# Fitting a nanobody to a thioesterase domain-containing protein

The surface this nanobody covers has a helical stretch carrying leucines and a glutamate, the loop and strand that follow it, a second short loop, and the tail of the chain shown. It belongs to the target, a thioesterase domain-containing protein.

Target: MPAQTNLKPVLTAAQINLLMETVFPQLNESAAAYEAIDVFPGGCIVRLNAGERHLRPGGTVSGPALFTLADIGGYVCVLSHAGPDALSVTTNLNINFVRKAEAGPIDGHCRILKLGKSLMVFDIDIVAGPEGHTIAHATGTYSIPPQSAANVVK

Starting binder: QVQLVESGGGLVQAGGSLRLSCAASGFTFSKTNFAWFRRAPGKEREFVAAIVPRRDRTFYTDSVKGRFTISRDHAKNTVSLQMNSLRPEDTAVYYCAAIQAVRGSYRYIEYWGQGTRVTVSA

Co-folded model of the target and the binder:
């Protein structure tokens, strides 16, 4: 299923990163490891700047670090296209680890496959290295509760 | 009571510089995110820049990156936006905002100033 590219983003990558610092301070407590680097119609690019704390024994990037990047990808897709009031909940996230990766920048290329009123489905191609080889791929489903709990402006 | 008061707007020629200031009173400065937004005539309000307490991290919209610098002064409880290499498309009312997380939730509260007008002439 191709990406839903007729969508219109409502937040920029910079605003997403500000929101993550505001409501998810723990995510990057010691370093700015996870970030949104681009938002565009029907998708986004998220990055893990993988350092020592993201490595498994043996020195390659850990599965949990890549899983977190995939989950951040889904969160960014919802925020950027459904808005900051869309308090999404991960319903399903499945990841396949297909290649080892070294420390350094790791990018997730997210595609929104379906964004409805109550549901978002996406996939993410996680790539690393100078040639941009796929190191993991994930598919995720996020539920979007009714927006009756919208943020209060004072 | 919390208050945000912008100042420093005015008329400037393209290529010029301007420094906006935001006096922020009633906030715990070390726990508050500050941002600048702008609204051009006939357009929706858009994000410009933000600064957060953790390591004074800064965020910029792409169109101003490299030209605008957000900073804050803890002693004076002020947030500043240095705007260099101004273009006519930077013409807008600029708003200071404060953003605070609601404890125990994914929600946040936004506080807004009344804005200061910047006009960049060709």
């Amino acid at each position: 299923m191709p990406a839903q590219t007729n969508l219109k983003p409502v937040l920029t990558a910079a605003q997403i990163n500000l929101l993550m610092e505001t409501v998810f301070p723990q995510l990057n407590e010691s370093a700015a490891a996870y970030e949104a680097i681009d938002v565009f119609p029907g998708g986004c690019i998220v990055r893990l700047n993988a350092g020592e704390r993201h490595l498994r024994p043996g020195g390659t990037v850990s599965g949990p670090a890549l899983f977190t990047l995939a989950d951040i990808g889904g969160y960014v897709c919802v925020l950027s296209h459904a808005g900051p009031d869309a308090l999404s909940v991960t319903t399903n996230l499945n990841i396949n680890f297909v290649r080892k990766a070294e420390a350094g920048p790791i990018d997730g290329h997210c595609r929104i496959l379906k964004l409805g009123k109550s549901l978002m489905v996406f996939d993410i191609d996680i790539v690393a290295g100078p040639e941009g080889h796929t190191i993991a791929h994930a598919t995720g489903t996020y539920s979007i509760p009714p927006q009756s709990a919208a943020n209060v402006v004072k | 009571q919390v208050q945000l008061v912008e100042s420093g707007g005015g008329l400037v020629q393209a290529g010029g510089s301007l420094r906006l200031s935001c006096a922020a009173s009633g906030f715990t400065f070390s726990k508050t995110n500050f941002a600048w937004f702008r609204r051009a005539p006939g357009k929706e309000r858009e994000f410009v820049a933000a600064i957060v307490p953790r390591r004074d991290r800064t965020f910029y919209t792409d169109s101003v990156k490299g030209r605008f610098t957000i900073s804050r002064d803890h002693a004076k409880n002020t947030v500043s936006l240095q705007m260099n290499s101004l273009r006519p498309e930077d013409t807008a009312v600029y708003y200071c905002a404060a953003i605070q997380a609601v404890r125990g939730s994914y929600r946040y509260i936004e506080y807004w100033g009344q804005g200061t007008r910047v006009t960049v002439s060709a």

Every structure and binding outcome here is computed, not measured. Residues are numbered sequentially along each chain, without an antibody scheme.

At the start, the binder's CDR1 and CDR2 loops and framework residue F47 meet the target helix, with CDR2 gathered around target E21. CDR3 reaches from that helix to the target's tail, which ends at K154.

## CDR3, between helix and tail

With the swap S105T, would the binder hold the target more firmly?

Prediction: No, about as firmly as before. Binder S105 has no lasting contact, and threonine only grazes target V23. Some backbone hydrogen bonds rearrange elsewhere, to no clear benefit. The starting design stays.

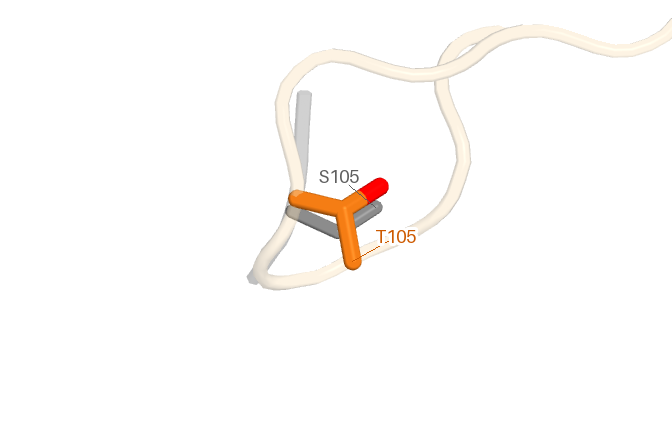
S105T, with the old side chain gray and the new one orange; target residues, blue in close-ups, are too distant to appear here. These views use one predicted model apiece and draw its polar contacts as dashes; the text counts only contacts that most of the models share.

What does A101L do to the interaction with the target?

Prediction: It loosens the interaction. Binder A101 rests against target T22, whereas leucine meets target V23, and binder R54 loses its hydrogen bond to the backbone of target E21. The larger side chain may shift how the binder sits on the helix. Alanine stays.

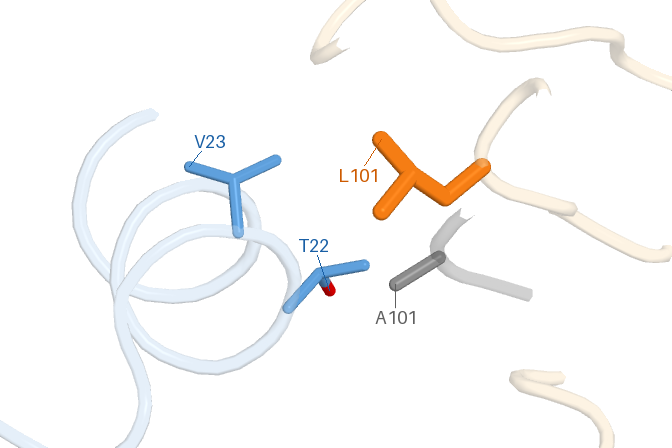
A101L beside target T22 and V23.

True or false: relative to the best design so far, would V102I favor binding?

Prediction: True. Binder V102 makes no consistent contact, while isoleucine just reaches target V152. Binder I109 also gains contact with V152, binder W112 forms a backbone hydrogen bond with target K154, and binder R57 meets target A32. The extra carbon may help settle CDR3 against the tail. This mutant becomes the best design so far.

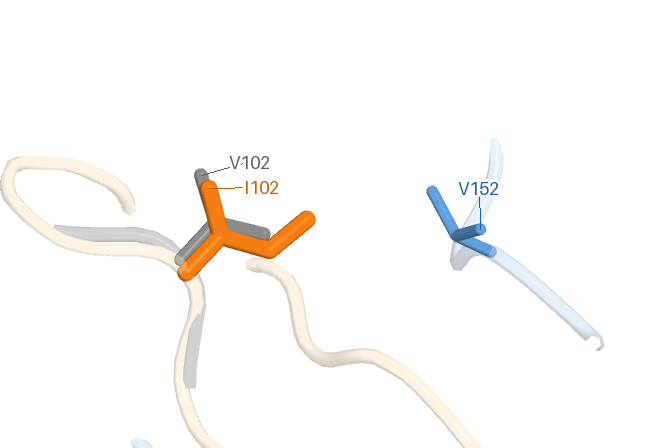
V102I beside target V152.

Would E110D likely compromise the binder's hold?

Prediction: Yes, it likely would. Binder E110 pairs its backbone with those of target V152 and K154. Aspartate instead makes a salt bridge to K154, while binder Y108 loses target N151 and binder R107 loses target A149. Backbone pairing along the tail seems worth more than the new charge pair. Glutamate stays.

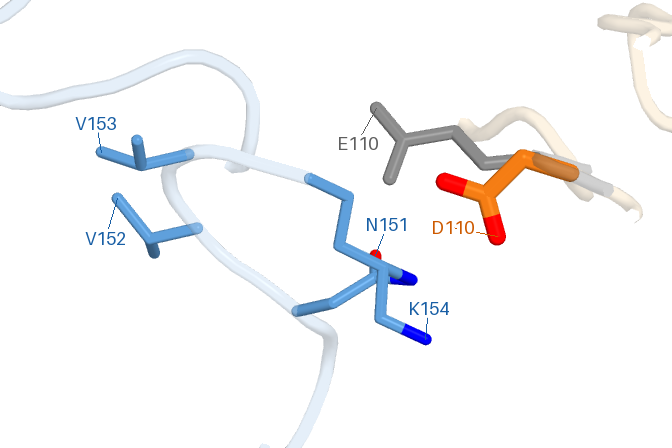
E110D with target N151, V152, V153 and K154.

## Around the helix and its neighboring loops

Would ordering R55A give me a better binder than I have now?

Prediction: No, a worse binder. In the best design so far, binder R55 hydrogen-bonds to the backbone of target N28 and E29 and lies against target A31. Alanine keeps none of this, probably because it lacks both the reach and the side-chain donors. Binder R54 picks up target N28, but evidently does not compensate. Arginine stays.

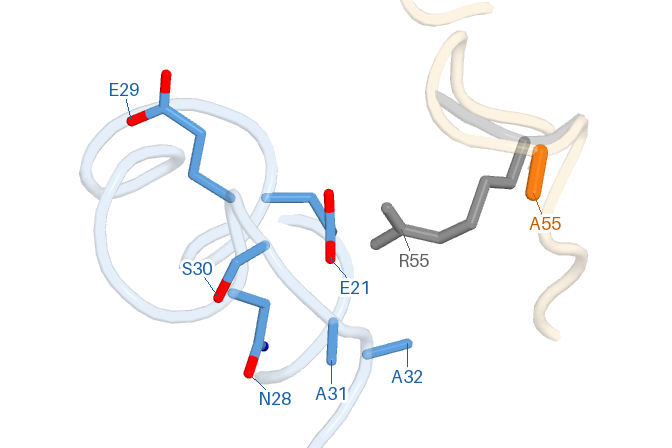
R55A with target E21 and the stretch from N28 to A32.

Would a binder carrying A35W grip the target more firmly?

Prediction: No, far less firmly. Binder A35 has no regular contact with the target, and the mutant cannot be placed reliably, so contacts offer no explanation. Tryptophan may crowd the nanobody's own structure or the nearby target helix. The swap is dropped.

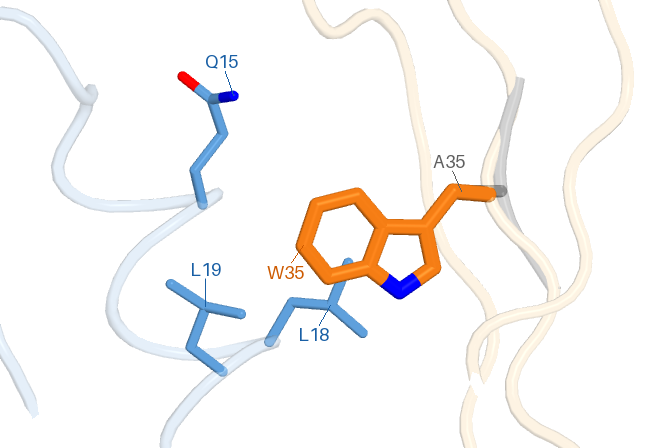
A35W laid onto the earlier design's pose, with target Q15, L18 and L19.

What do F59K, Y108F and Y111F together do to the interaction?

Prediction: They loosen it greatly. Beforehand, binder F59 touches target N17 and E21, and binder Y111 touches target K154. Binder Y108 lies against target L19, V23, P84 and N151 and hydrogen-bonds to the tail. The mutant has no dependable bound arrangement. It trades an aromatic ring for a charge and removes two hydroxyls, but no single swap can be blamed. None is kept.

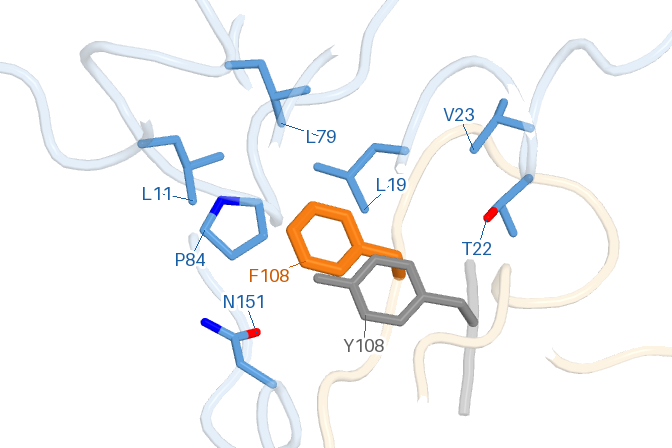
Y108F among target residues including L19, V23, P84 and N151.

True or false: would Y106S favor binding over the best design so far?

Prediction: True. Binder Y106 leans on target L87, while serine lightly brushes target V23, L87 and N151. Such faint contacts hardly explain the gain, though removing the ring may give CDR3 room to settle. Y106S joins V102I in the best design so far.

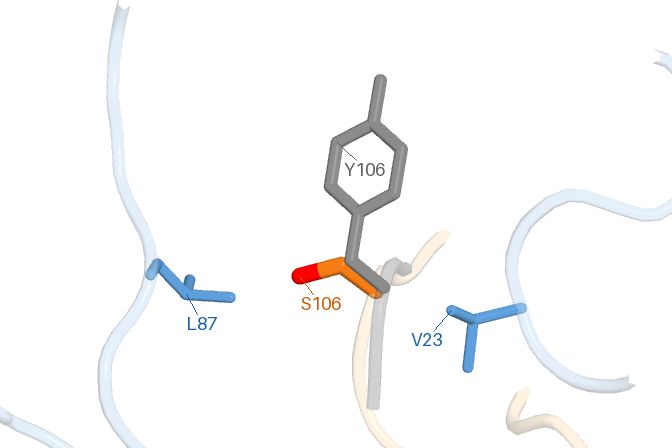
Y106S with target V23 and L87.

Is A50F likely to compromise the hold on the target?

Prediction: Yes, severely. Binder A50 sits against target L18, and with phenylalanine no trustworthy complex emerges. Although a ring can suit a leucine chemically, this spot probably has too little room for one. Alanine stays.

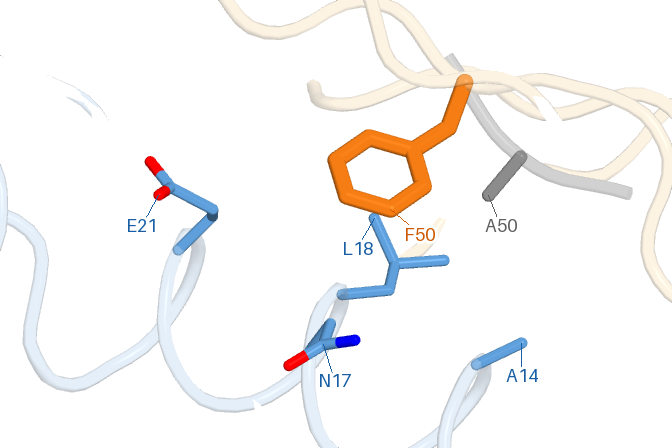
A50F with target A14, N17, L18 and E21.

Would ordering R55G get me a better binder?

Prediction: No, a far worse one. Glycine gives up the arginine's hydrogen bonds to the backbone of target N28 and E29 and its contact with target A31. Binder R54 also loses its salt bridge to target E21. As with alanine, the missing reach probably matters, and glycine's flexibility may further unsettle CDR2. The swap is dropped.

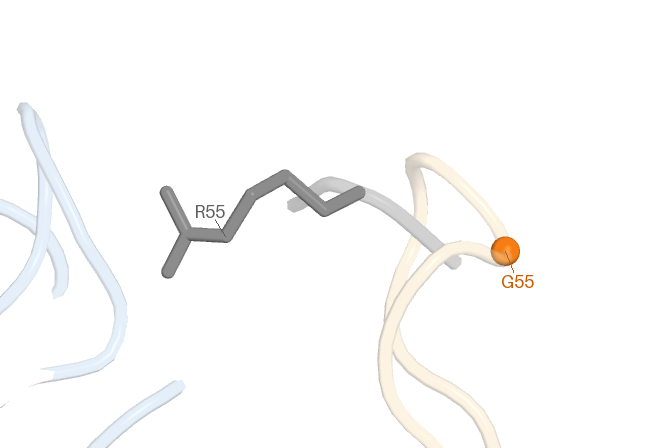
R55G, with the old binder laid onto the new pose and no target residue near enough to draw.

With R54Y, would the binder hold on more firmly?

Prediction: No, much less firmly. Binder R54 forms a salt bridge with target E21 and a hydrogen bond to the backbone of target P25. Tyrosine instead lies along target E29 to A32, bonding to the backbone of S30 and A31, while binder R55 loses its contacts with that loop. The ring appears to displace its neighbor as well as forfeit a charge pair. Arginine stays.

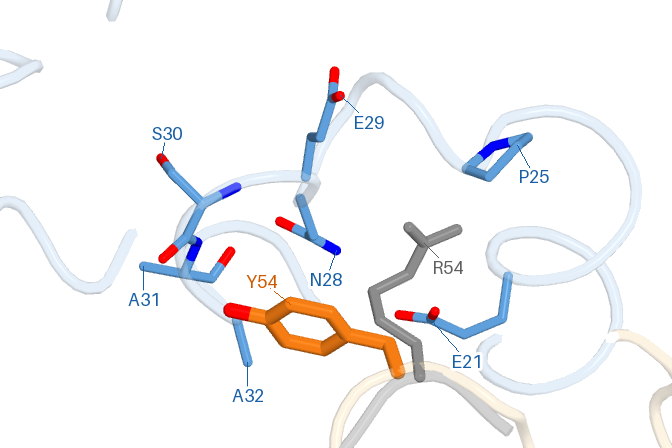
R54Y with target E21, P25 and the stretch from N28 to A32.

## Across CDR2 and CDR3

What happens to the interaction with V52N, R55H and I109W combined?

Prediction: It loosens sharply. Before the swaps, binder V52 touches target E21, binder R55 engages target N28, E29 and A31, and binder I109 lies against target V152 and K154. The mutant's placement is too uncertain to read contacts from. The result fits the earlier replacements of R55, but the other swaps may contribute. None is kept.

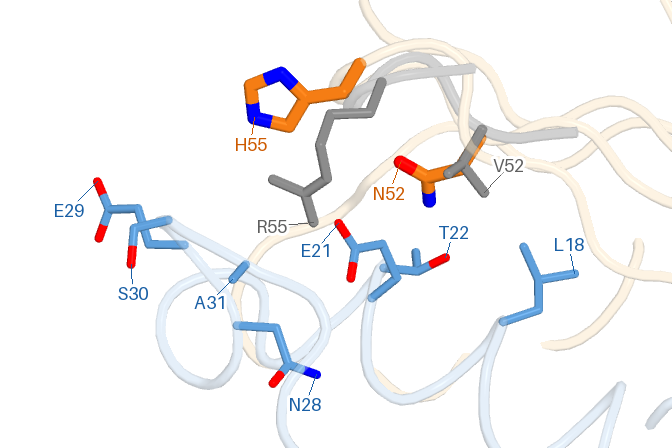
R55H and V52N with target residues including E21, N28, E29 and A31.

True or false: compared with the best design so far, would I102M favor binding?

Prediction: False; binding is about the same. Binder I102 skims target V152, methionine contacts it more fully, and binder Y108 gains target P84. Either nonpolar side chain seems long enough here, and the added contact brings no clear advantage. Isoleucine stays.

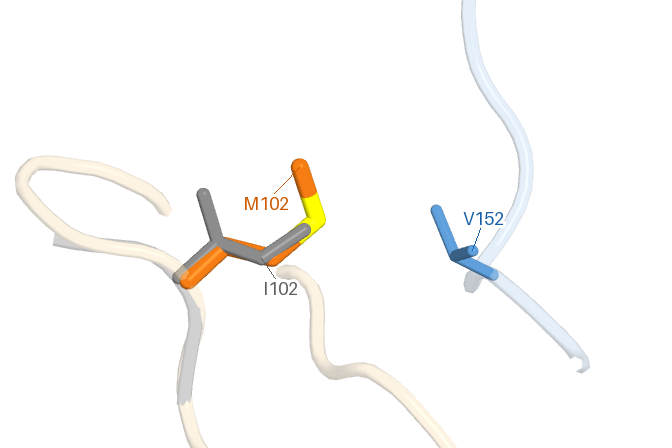
I102M beside target V152.

Would V52E, R57H and F59Y together likely compromise the hold?

Prediction: Yes, greatly. Binder V52 and F59 both touch target E21, with F59 also covering target N17 and L18. Binder R57 forms salt bridges with target E21 and E35 and touches target A32. No credible bound position is found for the mutant. Adding a negative charge beside target E21 while removing a positive one plausibly hurts, though the swaps are not separated. All are dropped.

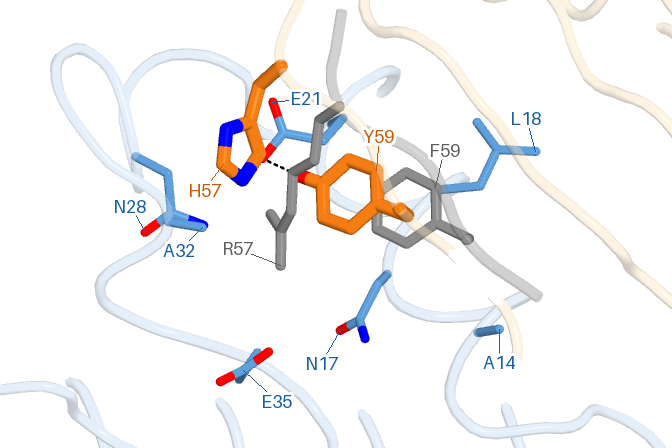
F59Y and R57H with target residues including N17, L18, E21 and E35.

Would ordering a mutant with P53S, S105T and I109V give me a better binder?

Prediction: Yes, a better binder. Binder positions 53 and 105 make no persistent target contact before or after, and binder V109 touches target V152 and K154 just as isoleucine does. The contacts do not explain the gain. S105T alone makes little difference in the starting design, but here the credit belongs to the combination, which is carried forward whole.

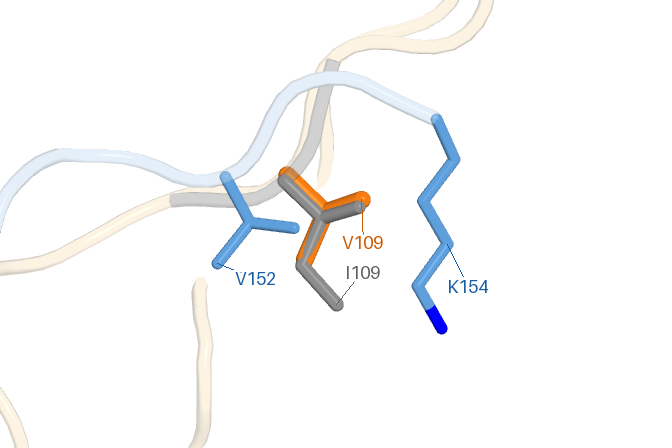
I109V with target V152 and K154.

## The whole interface

The best design overall: QVQLVESGGGLVQAGGSLRLSCAASGFTFSKTNFAWFRRAPGKEREFVAAIVSRRDRTFYTDSVKGRFTISRDHAKNTVSLQMNSLRPEDTAVYYCAAIQAIRGTSRYVEYWGQGTRVTVSA

It carries P53S, V102I, S105T, Y106S and I109V. Its interface is modelled with confidence, and it is predicted to bind far better than the starting design.

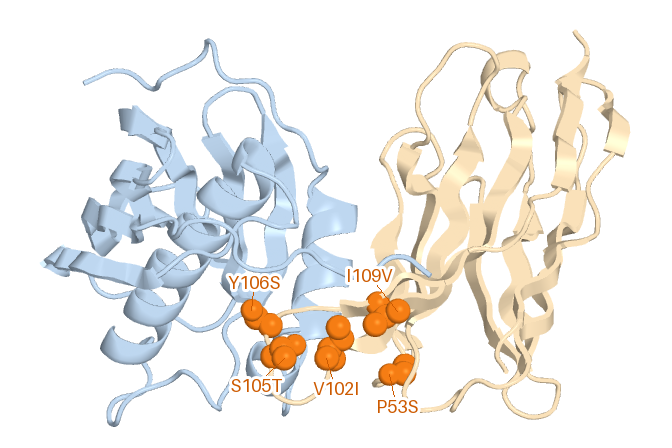
The final complex, with the target pale blue, the binder pale orange and the side chains that differ from the start as orange spheres.

On the target helix, the predictions favor a close fit with small residues: binder A50 against target L18 and binder A101 against target T22. Around them, binder N33 hydrogen-bonds to T22, and the binder's aromatic F47 and F59 cover the helix, although none of these three is tested alone.

Near target E21, E35 and the loop between them, the predictions favor long, positive hydrogen-bond donors. Binder R54 pairs with E21, and binder R55 reaches the loop backbone. Binder R57 bridges both glutamates and neutral V52 sits beside E21, with support only from combined swaps.

Along the target's tail, they favor backbone pairing through binder E110, with Y108 and Y111 retained alongside. They also favor isoleucine or methionine at binder position 102, serine over tyrosine at 106, and valine at 109 in company with S53 and T105.

The predictions weigh against bulky side chains at binder positions 35, 50 and 101, against giving up the CDR2 arginines, and against shortening binder E110 to aspartate, even for a new salt bridge.